The target is a DUF192 domain-containing protein.

Target sequence: MFRRSVPDGYALVFPFDGADTQWLHMLFVPFAIDALWLVDGEVRKRKRLAPFVGLGRGRADTVVELPAGAADGVSVGDEVRLVE

Starting minibinder sequence: EKEYYVEILDKNGNLLKRIRAFIASDEELELFKEKNKAIKLILSKLPVDPDDVTKLIPHFEEGYFEVVDKNGKKYRVDFSELPDSFFYALFHSV

A model of the two together, with the target as the first chain:
């Protein structure tokens, strides 16, 4: 996948229709990312995913992919919102 | 303004991070969902607790995925056990 947005310093937001188990895998991704699994805007899981082999799972109605390091200091229970 | 930001706030309402963001396209969401189906299928073939899985390692020459749990135990799923749609999503940008 061409991920210009994340390696260029952007977040990528995946909104779903309701909360469910969401997997992320890093196949063909040559850089690490920080991932957040959200339910109703609340962080339920945070994980750094290693290049190529990283794998993560969490319940989420939204997944946010971030540049590695961008979720430093983020804890479960923190609020994430999308603003214009 | 069409540009978005992700804002992350701690439990006290203090701004921890503000970062430019894009919302995944319908096509990117579809690919995400197909990848989820494939991972769920891979793990359904293994006696592993999904919460314990940490890595998915391709062995392209040998034709299988290696799944590694938090204790370092390794499991194998052959590529032949996976639907073509999983590989289509992995090898093609959309």

All structures and binding effects here come from modeling, and none has been tested experimentally.

In which direction do the binder replacements Leu9Phe, Phe22Arg and Lys35Gln push predicted binding? Upward, and this mutant becomes the current lead. Arg22 keeps the strand's backbone pairing with target Ala11 and Val13 and, unlike phenylalanine, also hydrogen-bonds to Ser5 and the Phe2 backbone. Gln35 adds a hydrogen bond to target His25, while Phe9 still rests on target Arg81. The new bonds may explain the gain, though no replacement is tested alone.

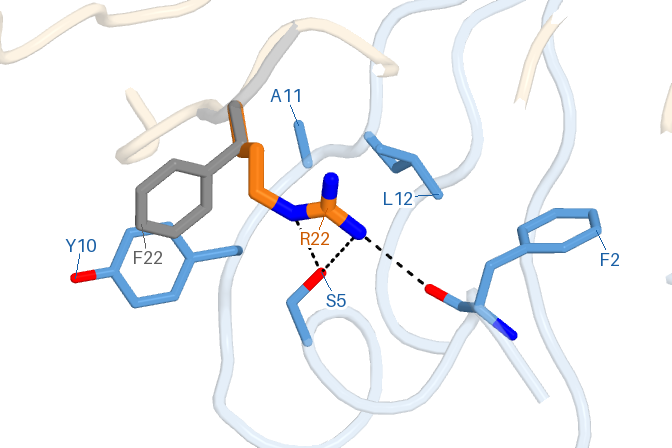
Phe22Arg near target Phe2, Ser5 and Tyr10, with the old side chain gray, the new one orange and target residues blue. Dashes in these pictures mark polar contacts in a single prediction; the description keeps to bonds found in a majority of the models.

How should the Ala24Gly, Lys40Glu mutant rank against the current lead? Level in predicted binding, so the lead stays. Gly24 gives up alanine's contact with target Phe14 but keeps the backbone bond to Val13. Glu40 still lies against target Trp23 and adds a hydrogen bond to it.

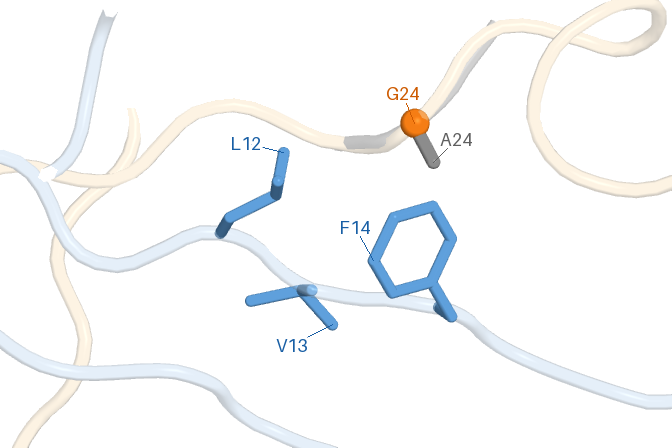
Ala24Gly beside target Val13 and Phe14.

If you tried Tyr4Phe and Leu56His, what would you anticipate? A decline in predicted binding, so neither is kept. Phe4 touches target Leu82 and Glu84 just as tyrosine does. His56 retains its backbone pairing but trades target Leu27 for His25, suggesting that a polar ring suits this greasy spot less well than leucine.

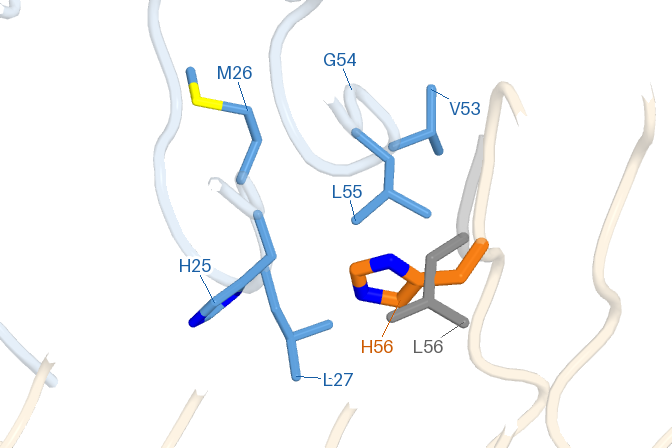
Leu56His among target His25, Leu27 and Leu55.

Is the Glu3Met, Leu29Lys, Leu56Lys mutant worse at binding than the current lead? Yes, it is predicted to be worse, and is dropped. Met3 reaches target Tyr10, but Lys29 loses target Phe14 and Phe16, and Lys56 loses target Leu27 and Leu55. Binder Thr54 also loses its backbone bond to target Leu55. Putting charges on hydrophobic patches is a likely cause.

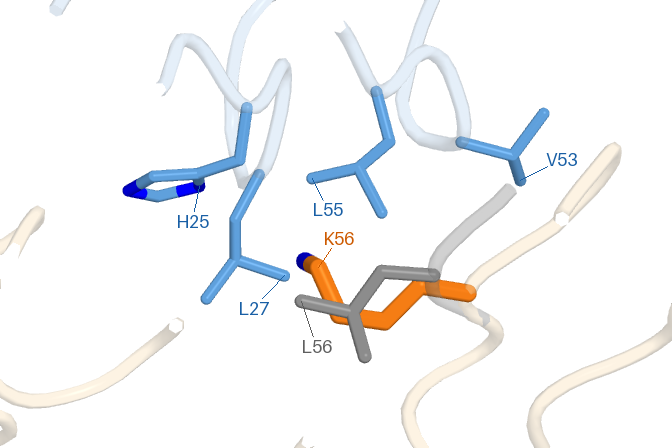
Leu56Lys near target His25, Leu27 and Leu55.

Is binding diminished by Lys17Leu, Phe32Arg, Val53Ala and Val94Gln? No, the model has it enhanced, making this the current lead. Leu17 adds hydrophobic contact with target Leu66. Arg32 stays against target Phe14 and Phe16 and forms a salt bridge with Glu65, although it leaves Leu24 and Val63 and nears the like-charged Arg3. Ala53 shifts from target Leu55 to Trp23, and Gln94 hydrogen-bonds to the target's Leu27 backbone. Any of these could contribute.

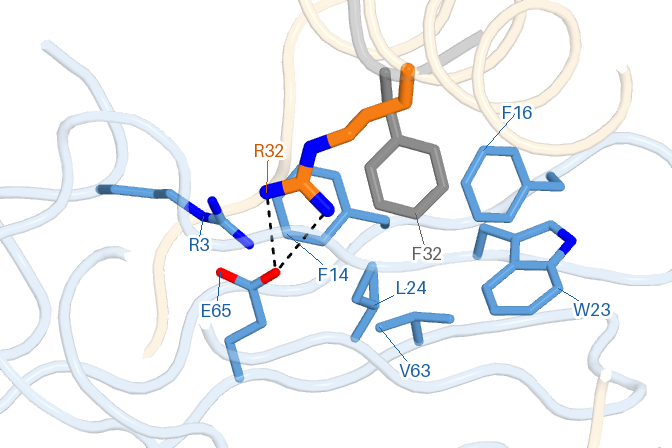
Phe32Arg with target Arg3, Phe14, Phe16 and Glu65.

Which way do Ile8Leu, Asp10Ser, Ala24Gly and Lys55Arg move binding? Neither way in the prediction, and the lead stands. Leu8 preserves the contacts with target Val74 and Val80, Arg55 preserves that with target Val53, and position 10 hardly meets the target in either form. Gly24 sheds target Phe2 and Phe14, apparently at little cost.

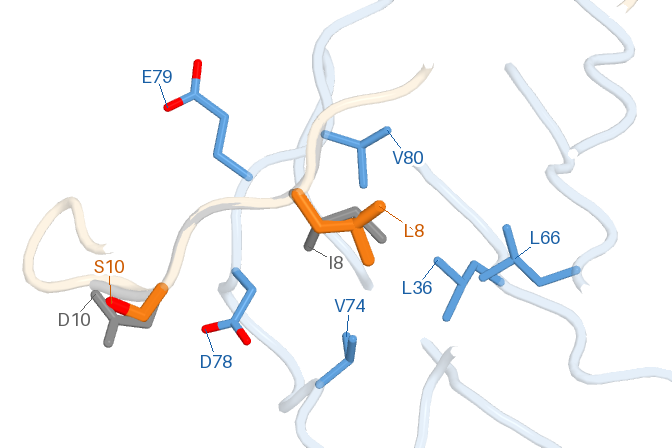
Ile8Leu and Asp10Ser near target Val74, Asp78 and Val80.

Where should the Glu28Gln, Leu29Val mutant rank? Level with the current lead in modeled binding, so it is not adopted. Gln28 lies on target Phe2 as glutamate does. The shorter Val29 no longer reaches target Phe14 or Pro15, but keeps a hydrophobic group on Phe16.

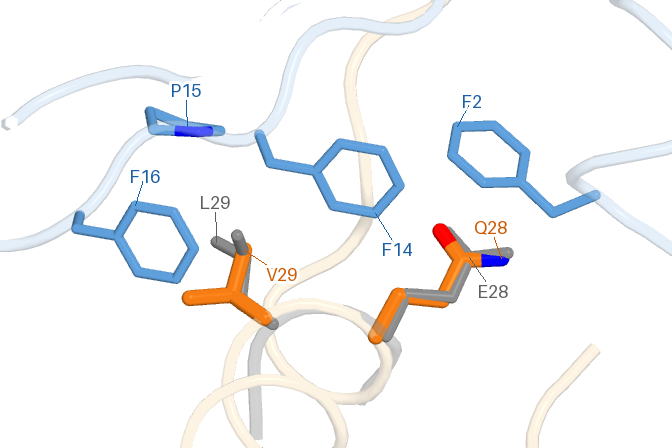
Leu29Val and Glu28Gln beside target Phe2, Phe14, Pro15 and Phe16.

What would you anticipate from Phe9Leu and Lys40Arg? Essentially no change in predicted binding, and no new lead. Restoring Leu9 retains the backbone bond to target Glu79 and the contact with Arg81, suggesting that the ring is dispensable. Arg40 exchanges packing on target Trp23 for a salt bridge to Asp20 and a hydrogen bond to the Thr21 backbone.

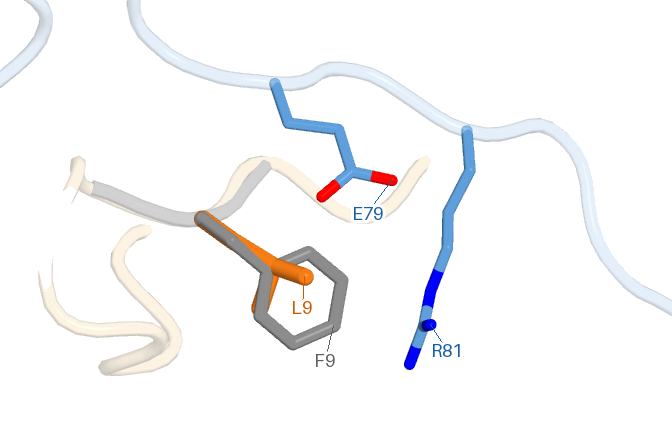
Phe9Leu next to target Glu79 and Arg81.

Does the Arg22Gln, Leu29Tyr, Lys40Leu mutant bind worse than the current lead? Yes, far worse by prediction, and it is discarded. Gln22 keeps its backbone pairing but loses the hydrogen bond to target Ser5 and the contact with Phe2. Tyr29 loses target Phe14, and Leu40 leaves target Thr21 and Trp23 without finding another partner. The losses at these separate sites may add up.

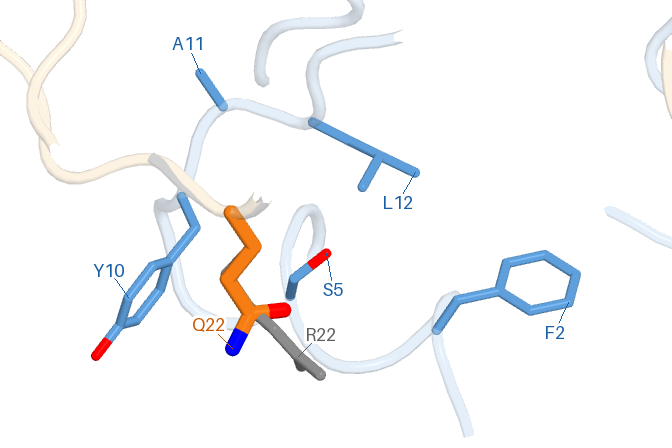
Arg22Gln near target Phe2, Ser5 and Tyr10.

Is binding diminished with Tyr4Val and Val6Ile? No, it is predicted to be about the same, so the lead is unchanged. Val4 keeps target Leu82 but loses Glu84. The larger Ile6 reaches beyond target Ala11 to Val13, Val80 and Leu82, yet this extra hydrophobic contact brings the pair no net benefit.

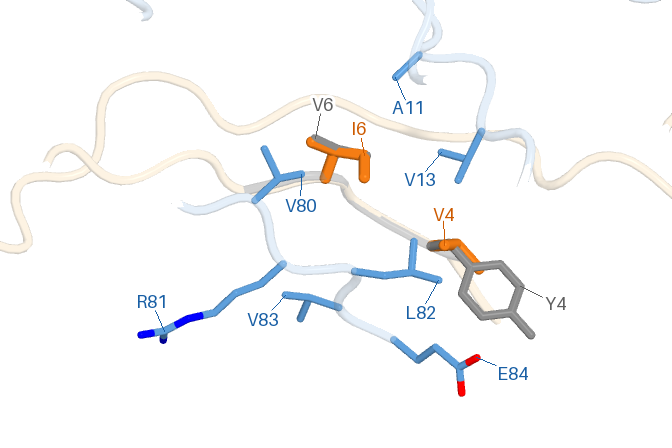
Val6Ile and Tyr4Val among target Ala11, Val13, Val80, Leu82 and Glu84.

In which direction do Arg20Val, Leu56Ala and Phe91Leu push binding? Steeply downward in the model, so none is carried forward. Val20 cannot make arginine's hydrogen bond to target Tyr10. Ala56 falls short of target Leu55, and Leu91 loses phenylalanine's hold on target Leu27 and Phe28. Each side chain shrinks, and the combined loss of contact plausibly accounts for the drop.

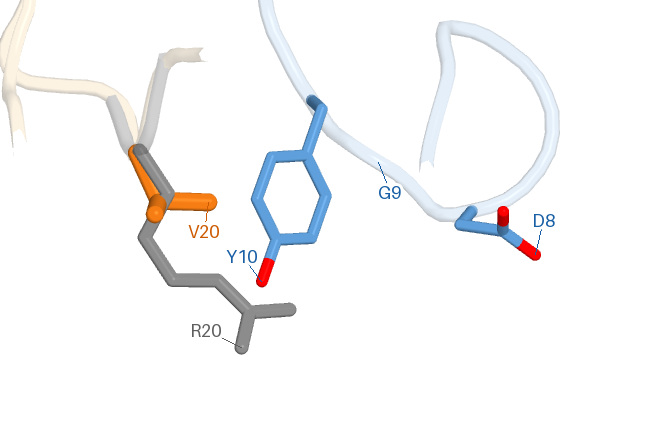
Arg20Val beside target Asp8, Gly9 and Tyr10.

How should the Ala21Glu, Arg32Tyr, Phe60Ile mutant rank? Below the current lead in predicted binding, and it is set aside. Glu21, like alanine, only grazes the target, but brings a charge near nonpolar residues. Tyr32 gives up the salt bridge to target Glu65 while gaining Leu24 and a hydrogen bond to the Trp23 backbone. Ile60 loses target Phe28, perhaps because it lacks a ring's reach.

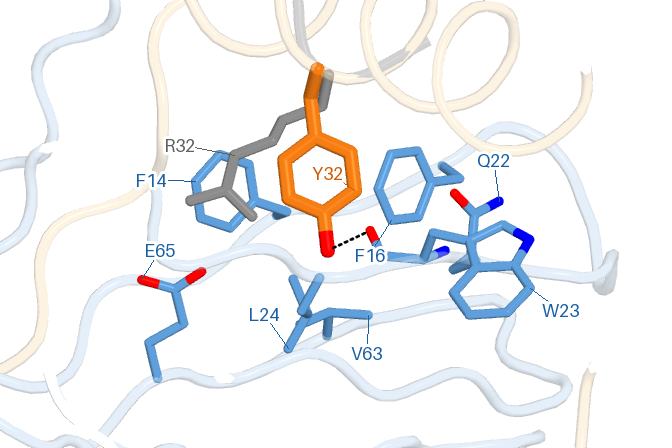
Arg32Tyr with target Phe14, Phe16, Trp23, Leu24 and Glu65.

If you tried Ala21Trp, Ile23Phe and Lys55Val, what would you expect? A large decline in computed binding, leaving the lead in place. Trp21 gains target Ala11, Val13 and Leu82, Phe23 swaps target Leu82 for Val13, and Val55 stays on target Val53. However, binder Tyr4 loses target Leu82, and binder Arg22 loses target Phe2 and Ser5. The bulky rings may crowd the paired strands and displace their neighbors.

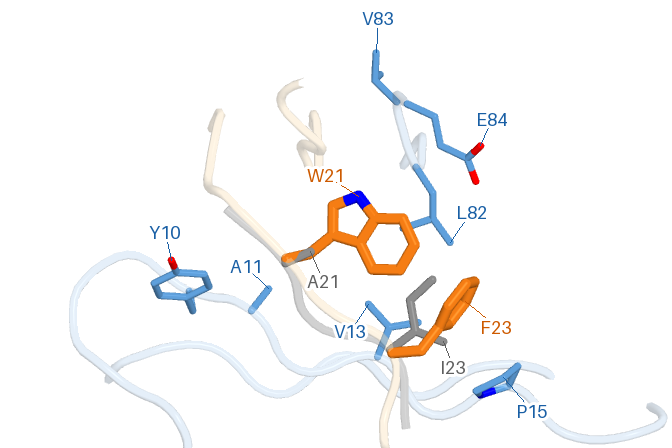
Ala21Trp and Ile23Phe near target Ala11, Val13, Pro15 and Leu82.

Is the Glu1Asp, Arg32Met, Lys40Asp mutant a worse binder than the current lead? No, it is predicted to be equivalent, and the lead remains. Position 1 has no lasting target contact, and Asp40 trades packing for a hydrogen bond to target Trp23. Met32 loses the salt bridge to target Glu65 but escapes Arg3, keeps Phe14 and Phe16, and adds Leu24 and Val63. That salt bridge therefore seems replaceable, as does binder Arg22's bond to target Ser5, which also disappears.

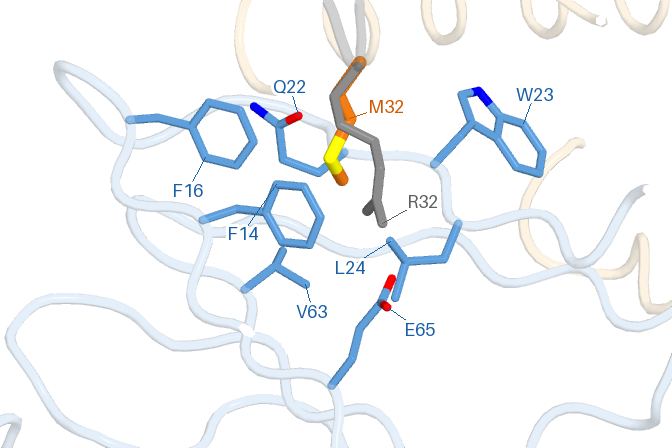
Arg32Met among target Phe14, Phe16, Leu24, Val63 and Glu65.

Is binding diminished in the Glu28Gln, Leu41Phe mutant? No, predicted binding is enhanced, and this becomes the current lead. Gln28 sheds a negative charge and still rests on target Phe2, while neither leucine nor phenylalanine at 41 steadily touches the target. The contacts do not explain the gain, and Glu28Gln brings none when paired with Leu29Val.

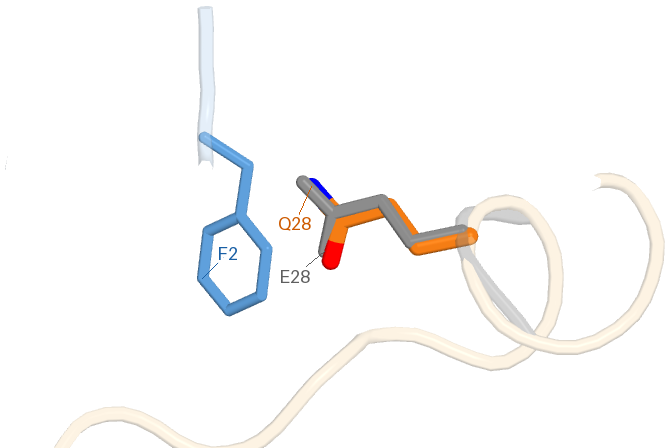
Glu28Gln beside target Phe2.

Which way do Lys2Arg, Phe9Trp, Gln35Tyr and Ile57Thr push binding? Downward, the model predicts, so they are dropped. Arg2 gains a salt bridge to target Glu84, and Trp9 keeps phenylalanine's contacts. Tyr35 replaces the hydrogen bond to target His25 with one to the Trp23 backbone, while Thr57 sets a more polar group against target Val53. Either of these last two might be responsible, but the contacts do not settle it.

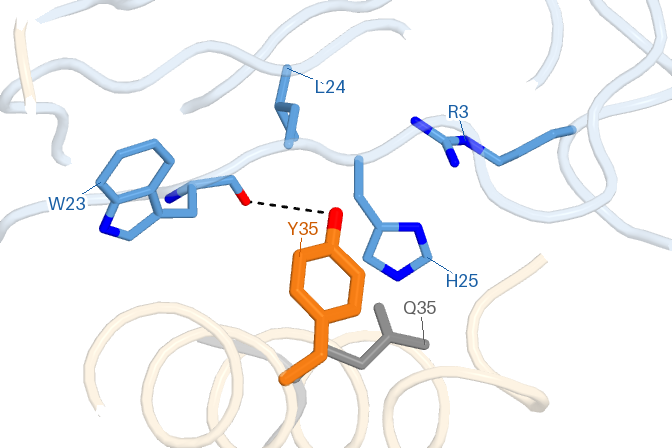
Gln35Tyr near target Trp23, Leu24 and His25.

How should the Asn36Thr, Lys37Ala, Lys40Glu mutant rank? Level with the current lead in expected binding, so it is not kept. Thr36 and Glu40 both lose target Thr21 but stay against Trp23, with Thr36 still hydrogen-bonded to its backbone. Position 37 makes no steady target contact. Trp23 appears to be the more important partner here.

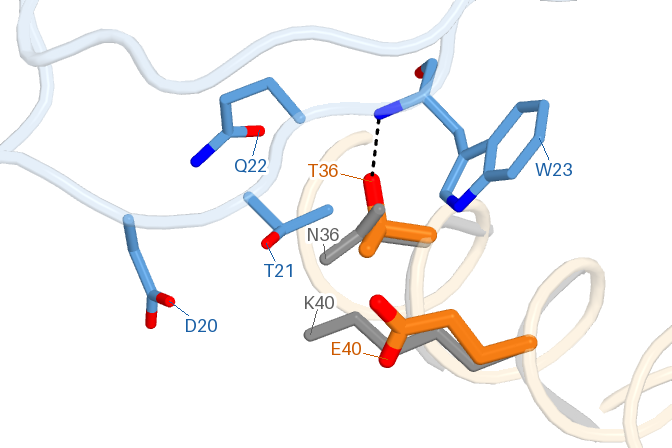
Asn36Thr and Lys40Glu beside target Thr21 and Trp23.

The best design overall carries Leu9Phe, Lys17Leu, Phe22Arg, Glu28Gln, Phe32Arg, Lys35Gln, Leu41Phe, Val53Ala and Val94Gln. It is predicted to bind far better than the start, with a confidently modeled interface.

Final sequence: EKEYYVEIFDKNGNLLLRIRARIASDEQLELRKEQNKAIKFILSKLPVDPDDATKLIPHFEEGYFEVVDKNGKKYRVDFSELPDSFFYALFHSQ

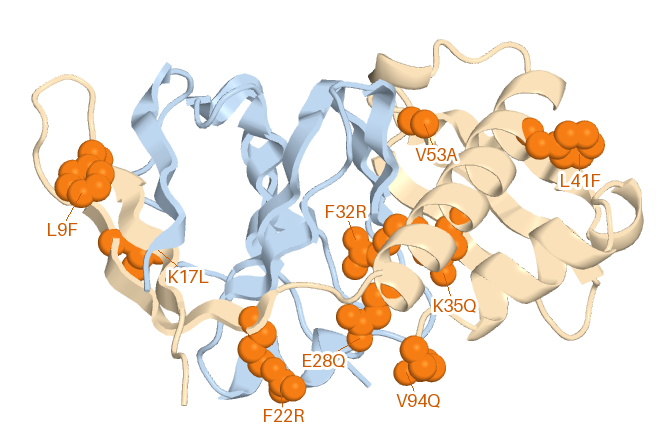
The final complex, with the target pale blue, the binder pale orange and side chains that differ from the start as orange spheres.

What does this target want from a binder? The predictions favor backbone pairing along its exposed strands: binder positions 5, 7 and 9 with target Val83, Arg81 and Glu79, positions 20, 22 and 24 with target Ala11 and Val13, and positions 54 and 56 with target Leu55 and Val53. Around this frame they favor hydrophobic binder side chains: leucine or valine at 29 on target Phe16, Leu56 by target Leu27 and Leu55, and Phe60 and Phe91 on target Phe28. Binder Arg20, Arg22 and Gln35 supply hydrogen bonds to target Tyr10, Ser5 and His25. Position 32 accepts arginine or methionine against target Phe14 and Phe16, and position 40 accepts either charge near target Trp23.

Because replacements come in groups, the warnings are inferences. The predictions disfavor polar or tiny residues at binder position 56, lysine or tyrosine at 29, bulky rings at 21 and 23, and trimming the side chains at 20, 22, 60 or 91.